Student: The target is Cmr5, a protein of bacterial type III-B CRISPR systems: MTREQRRAKSTFERVSQHQGKEKTWRDQYGGMAHKIPVLVRQAGLAQTLAFVESRGKDPHRMLLADLAKTVELSKDALLKQSREAPLGEYLRLTREVLAVAQWYKRFAQSVLDVEAGAEE

The starting binder is a nanobody, numbered sequentially along its chain: QVQLVESGGGLVQPGGSLRLSCVASGFTLEYDLMNWFRQAPGKEREFVAGVLVSTNRTYYADSVKGRFTVSRDDAKNTVYLQMNSLKPEDTGVYYCKRTNYLTLETLWGQGTQVTVSS

Where do they meet?

Tutor: On a mostly helical face. The binder's L33 in CDR1, L52 in CDR2, and T99 and Y101 in CDR3 surround target F12. Binder N35 hydrogen-bonds to target Q19, while binder K97 bonds to the target's S110 backbone and forms a salt bridge with its D113. All structures and effects on binding here are computed predictions, not measurements.

Student: With that design as the template, what happens to binding when it carries N35→F and T99→W?

Tutor: Predicted binding deteriorates sharply, and no reliable pose emerges. Phenylalanine cannot keep the hydrogen bond to target Q19, and tryptophan may crowd target F12 and S110, where threonine fits.

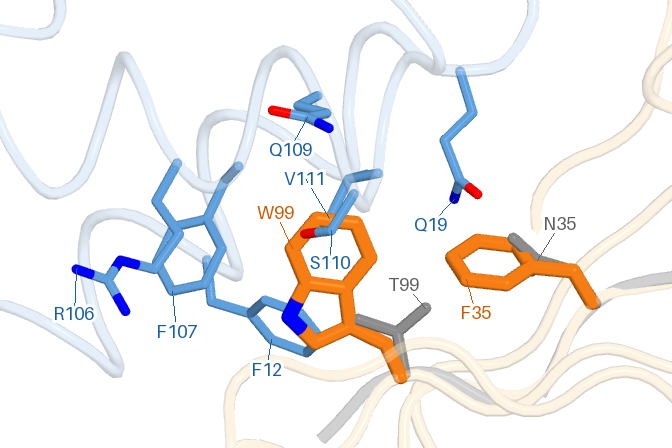
T99→W and N35→F laid onto the template's pose near target F12, Q19 and S110, with old side chains gray, new ones orange and target residues blue. Each close-up shows one of several predicted models, with close polar atoms joined by dashes; only those that persist from model to model count as bonds in the text.

Student: How do R57→L, Y59→E, K97→R and Y101→V change affinity?

Tutor: They are predicted to lower it greatly, leaving the binder's placement uncertain. Losing two rings may contribute: Y59 lies against target S16 and Q17, and Y101 covers target A8, K9, F12 and F107.

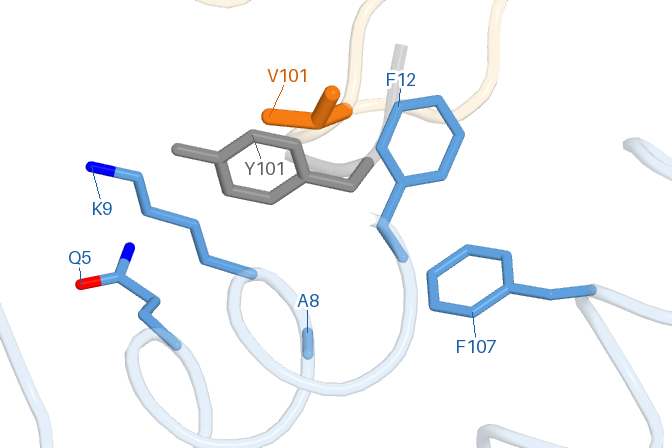
Y101→V beside target A8, K9, F12 and F107.

Student: With T58→L and T106→V, is binding tightened or loosened?

Tutor: Loosened, in the prediction. Before and after, position 58 has no steady partner and 106 only grazes target S110. Binder Y101 loses target F107, but the swapped residues' own contacts don't explain the drop.

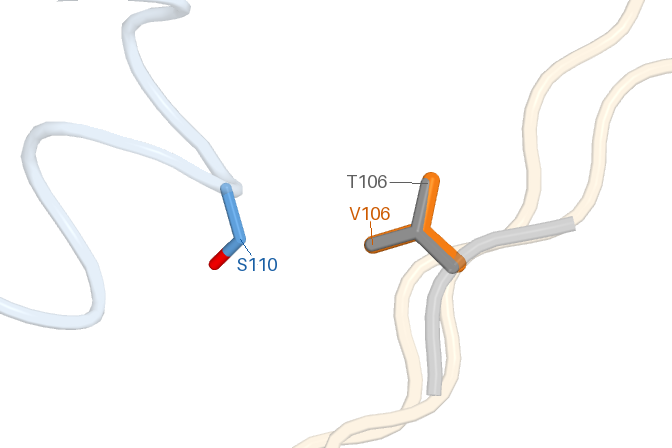
T106→V beside target S110.

Student: Is binding lower or higher after N35→I and Y101→G?

Tutor: Lower, as modelled. Isoleucine touches target Q19 without the hydrogen bond, and glycine hardly reaches the patch tyrosine covered. New contacts elsewhere, including a bond from binder T99 to the target's S110 backbone, apparently can't compensate.

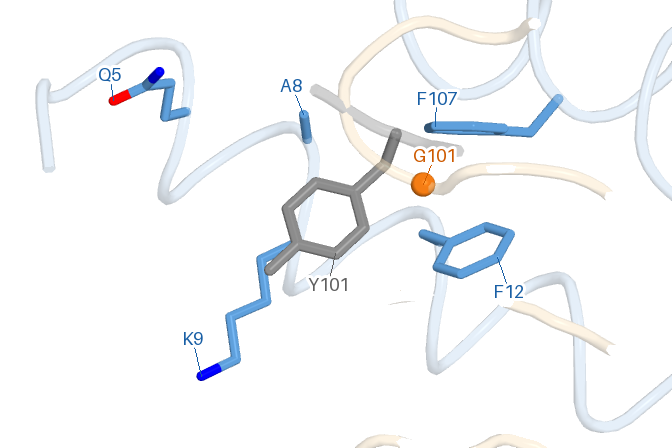
Y101→G beside target A8, F12 and F107.

Student: What happens with Y101→M and L104→M?

Tutor: Binding is expected to deteriorate. M104 keeps leucine's contacts with target W103, R106 and F107. M101 holds target K9 and F12 but gives up A8 and F107, so a flexible chain may cover this patch less fully than a ring.

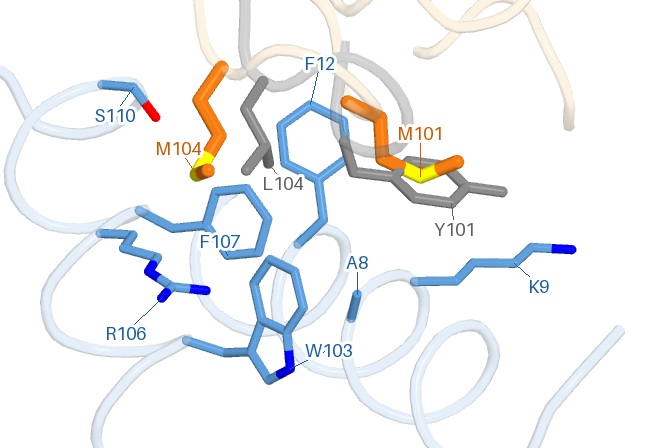
Y101→M and L104→M near target F12, W103, R106 and F107.

Student: How do L52→T and Y59→F change affinity?

Tutor: Predicted affinity falls steeply. F59 still lies against target S16 and Q17, but T52 loses target E13, and binder T99 slips off target F12. Shorter, more polar threonine may loosen the packing around F12, though neither swap is tested alone.

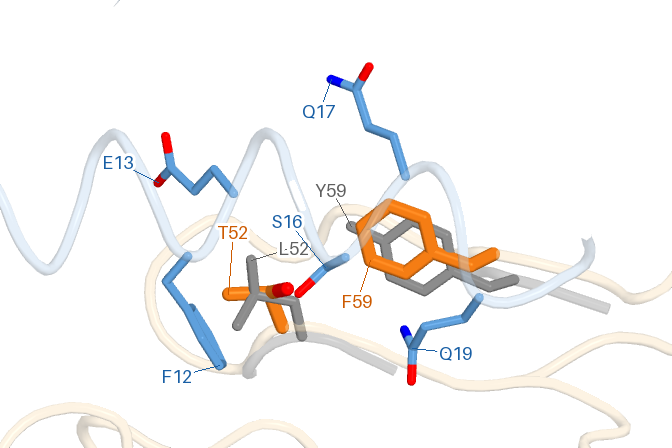
Y59→F and L52→T near target F12, E13, S16 and Q17.

Student: Do Y31→H, N35→K, T55→I and T99→A tighten or loosen binding?

Tutor: They loosen it, by the prediction. K35 keeps the bond to target Q19 and adds one to the V111 backbone, plus a salt bridge with D113. However, the binder's framework F47 leaves target Q19 and G20, and A99 only brushes threonine's partners. Extra polar contacts need not make a better interface.

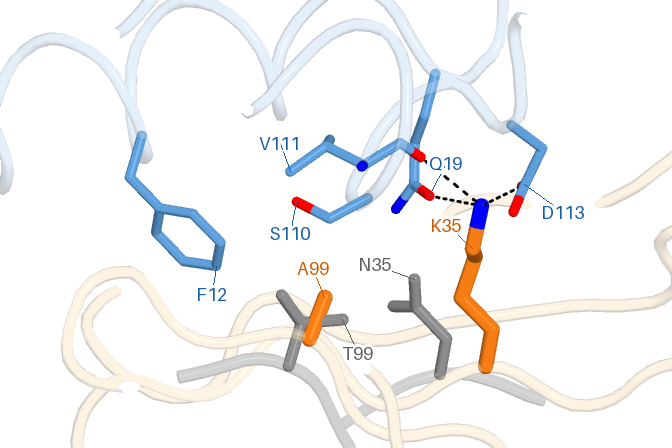
N35→K and T99→A near target F12, Q19, V111 and D113.

Student: Is binding lower or higher after T99→A and Y101→F?

Tutor: Higher, as computed, so this variant becomes the template. A99 keeps target F12 while releasing S110, and F101 covers the same patch as tyrosine without the hydroxyl. Binder Y31 gains target K9 and binder Y59 gains Q19, although binder L104 loses W103 and F107. A smaller residue at 99 may let the loop settle better, but the swaps come together.

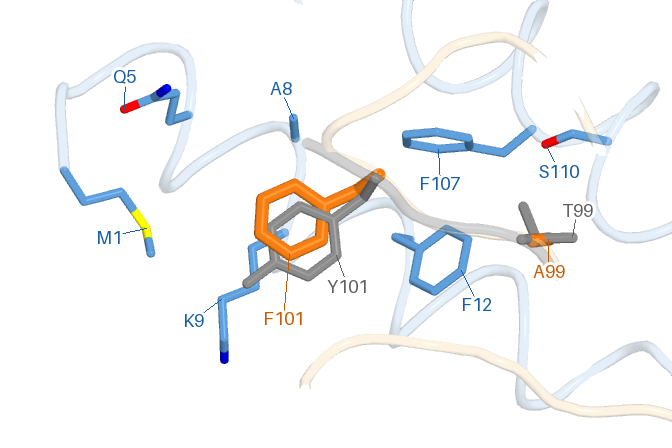
Y101→F and T99→A near target K9, F12, F107 and S110.

Student: What happens when this template carries Y31→G, N100→S, F101→Y and L104→P?

Tutor: Predicted binding stays about level, and the template stands. Glycine drops target K9, proline only skims target R106, and position 100 remains marginal. Tyrosine preserves the ring's contacts at 101, which may matter more.

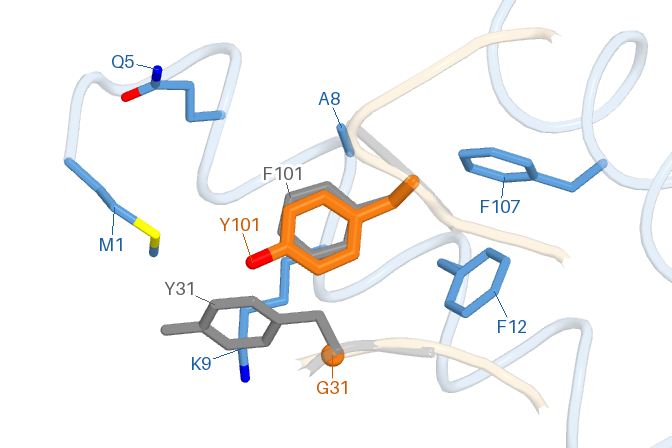
F101→Y and Y31→G near target K9, F12 and F107.

Student: How do Y31→R, N35→T, L52→Y and R57→E change affinity?

Tutor: They lower the expected affinity. Y52 and E57 gain hydrogen bonds to target E13 and Q17, but T35 loses the bond to target Q19. Position 31 also leaves target K9, perhaps because arginine and lysine repel.

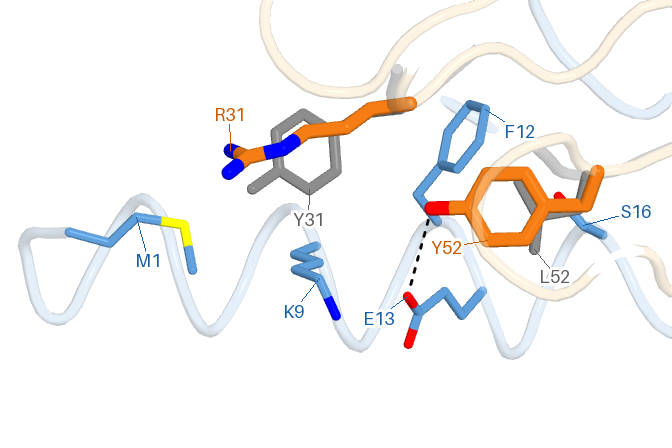
L52→Y and Y31→R near target K9, F12 and E13.

Student: With D32→S and L104→P, is binding tightened or loosened?

Tutor: Seemingly neither, in the prediction. S32 just grazes target F12, where aspartate had no steady contact, and proline rests against target R106 as leucine did. Position 104 looks tolerant.

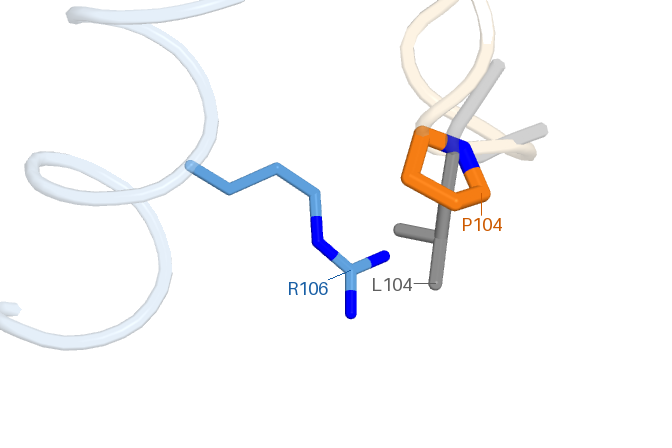
L104→P beside target R106.

Student: Is binding lower or higher after F101→M and L104→E?

Tutor: Essentially the same, as modelled. M101 keeps target A8, K9 and F12 while losing F107, and E104 touches target R106 without a salt bridge. Unlike in the earlier methionine variant, the A8 contact survives, which might help explain the milder result.

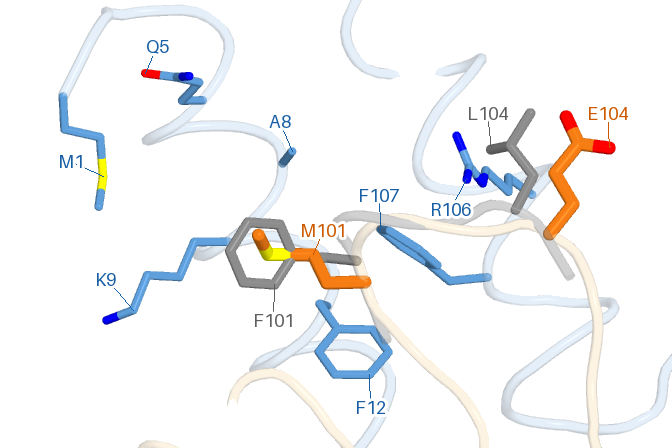
F101→M and L104→E near target A8, F12, R106 and F107.

Student: What happens with Y31→F, Y59→H, K97→T and F101→H?

Tutor: Binding is predicted to deteriorate. Short, neutral T97 loses both the salt bridge to target D113 and the bond to the S110 backbone. H59 also loses target S16 and Q19, H101 loses F107, and F31 hardly reaches K9, so the blame may be shared.

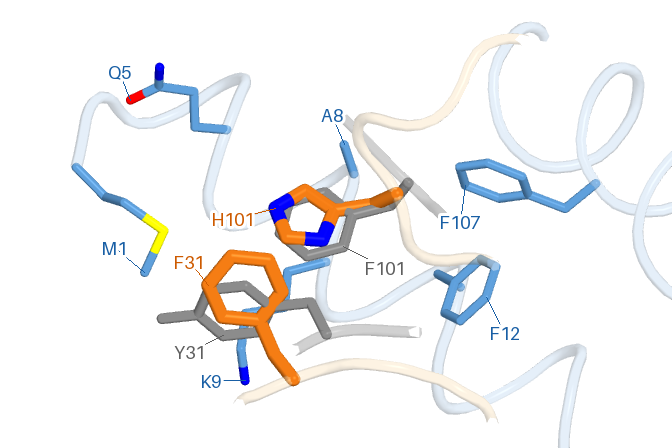
F101→H and Y31→F near target K9, F12 and F107.

Student: How do just F101→Y and L104→P change affinity?

Tutor: They leave computed affinity about unchanged. Tyrosine matches phenylalanine's contacts, while proline eases away from target R106. Either ring seems acceptable, which hints that T99→A mattered in the earlier gain.

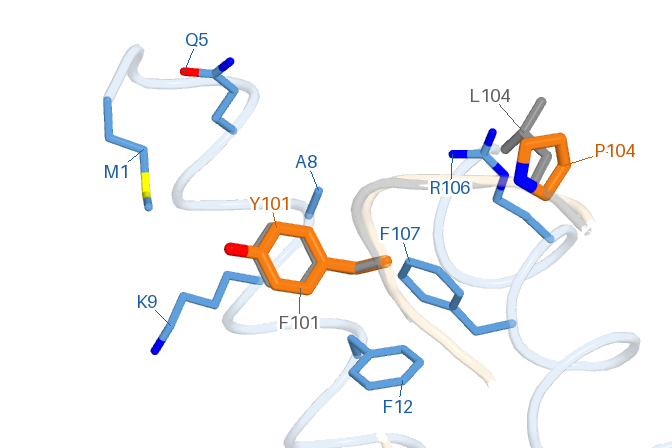
F101→Y and L104→P near target F12, R106 and F107.

Student: Do R57→S, A99→M, F101→L and T106→Q tighten or loosen binding?

Tutor: They are expected to loosen it greatly, and there is no dependable pose to inspect. As with tryptophan, methionine at 99 may be too large beside target F12, though the ring at 101 goes too.

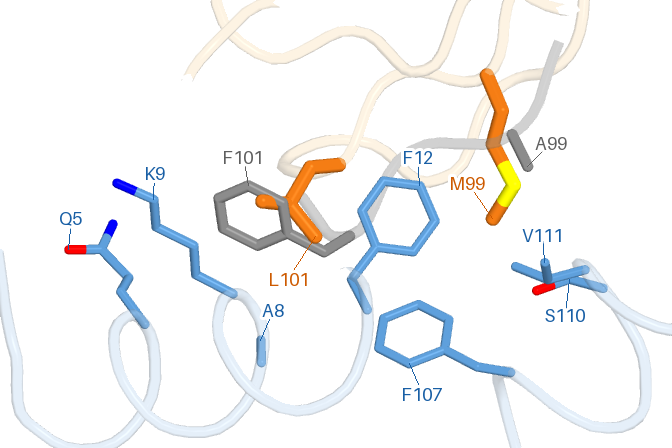
F101→L and A99→M near target F12, F107 and S110.

Student: Is binding lower or higher after S54→D, A99→P, F101→Y and T106→V?

Tutor: Lower, by the prediction. D54 gains a salt bridge with target K9 but sits near the negative E13. Y101 and V106 keep the existing contacts, and P99 adds target S110 and V111. Contacts alone don't explain the loss; proline might strain the CDR3 backbone.

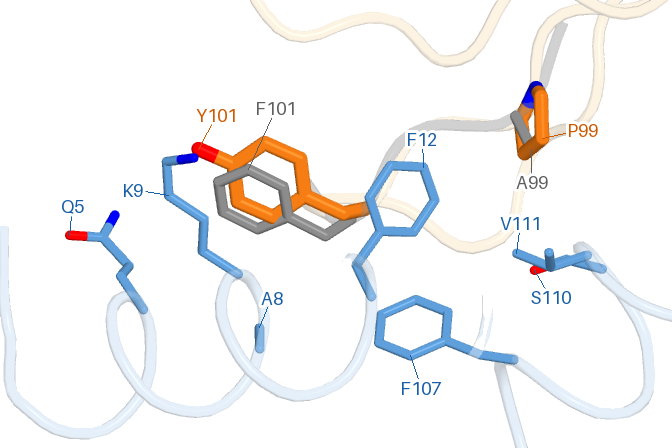
F101→Y and A99→P near target F12, S110 and V111.

Student: What happens with S54→D, N56→G, N100→H and T106→V?

Tutor: Predicted binding improves, making this the template. Where serine only grazed target E13, D54 again pairs with K9 despite the nearby like charge. Contacts at 56, 100 and 106 hardly change, but binder Y31 and F101 now reach target M1, and F101 also meets Q5. The previous variant has the same salt bridge, so the surrounding swaps seem to matter.

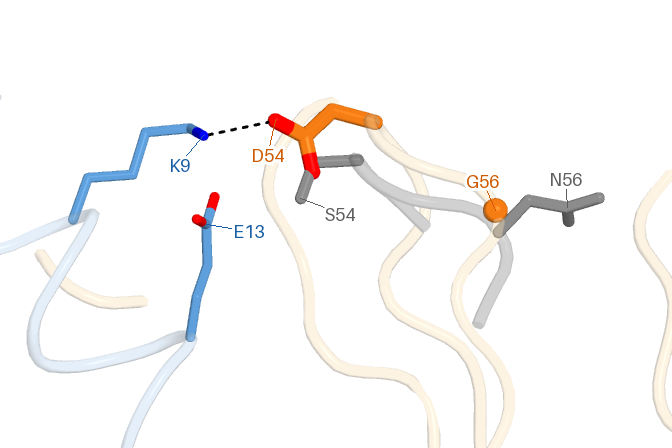
S54→D and N56→G near target K9 and E13.

Student: How do Y31→W, T55→N, A99→F and F101→V change affinity?

Tutor: Modelled affinity drops sharply, with no trustworthy pose. Bulk at 99 again may crowd target F12, and valine is probably too short for the patch F101 spans.

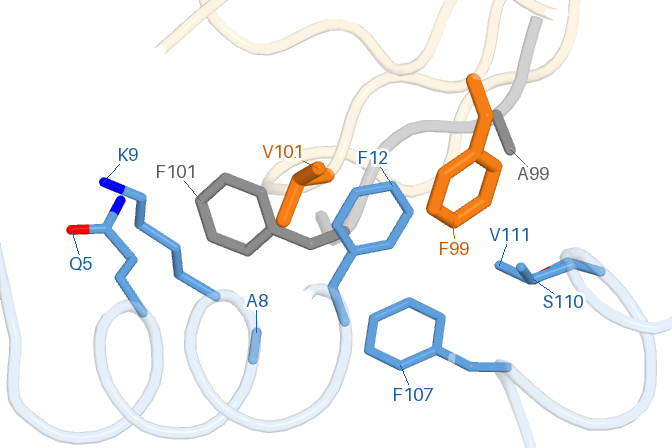
F101→V and A99→F near target F12, F107 and S110.

Student: With L33→I, L52→F, A99→Y and F101→I, is binding tightened or loosened?

Tutor: Greatly loosened, as predicted, and the binder finds no convincing placement. All four original residues touch target F12, so the swaps plausibly disrupt the fit around that ring.

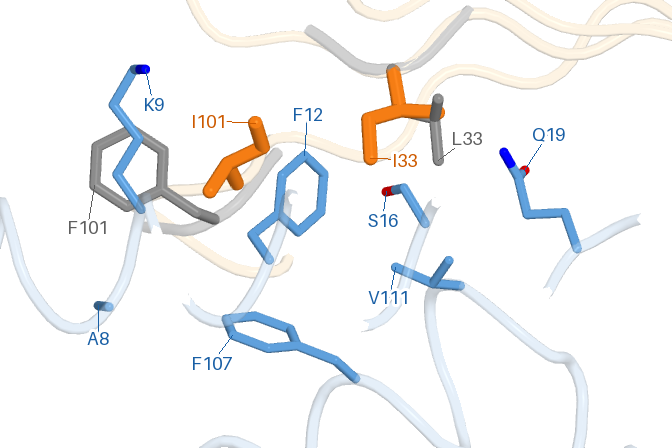
F101→I and L33→I laid onto the template's pose near target F12, S16, Q19 and F107.

Student: Which design comes out best overall?

Tutor: The one carrying S54→D, N56→G, T99→A, N100→H, Y101→F and T106→V: QVQLVESGGGLVQPGGSLRLSCVASGFTLEYDLMNWFRQAPGKEREFVAGVLVDTGRTYYADSVKGRFTVSRDDAKNTVYLQMNSLKPEDTGVYYCKRAHFLTLEVLWGQGTQVTVSS

It is predicted to bind better than the start, with a confidently modelled interface.

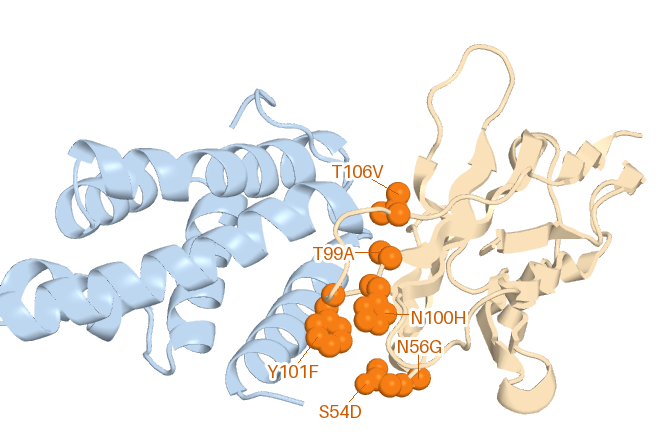
The final complex, with the target pale blue, the binder pale orange and side chains that differ from the start as orange spheres.

Student: So what does this target want from a binder?

Tutor: The predictions favor snug hydrophobic packing around target F12: leucines at binder 33 and 52, small alanine at 99, and phenylalanine or tyrosine at 101, where methionine is sometimes tolerated. Beside that core, they favor keeping binder F47 against target Q19 and G20, and binder Y59 against S16 and Q17.

The favored polar links are binder N35 to target Q19, binder K97 to target S110 and D113, and, in suitable company, binder D54 to target K9. Binder position 104 is forgiving.

Above all, they argue against bulk at 99: every variant with tryptophan, methionine, phenylalanine or tyrosine there fares far worse. Glycine or branched aliphatic residues at 101, and replacements for N35 or K97, also appear only in poorer variants. Because the swaps always come in groups, each of these preferences remains an inference.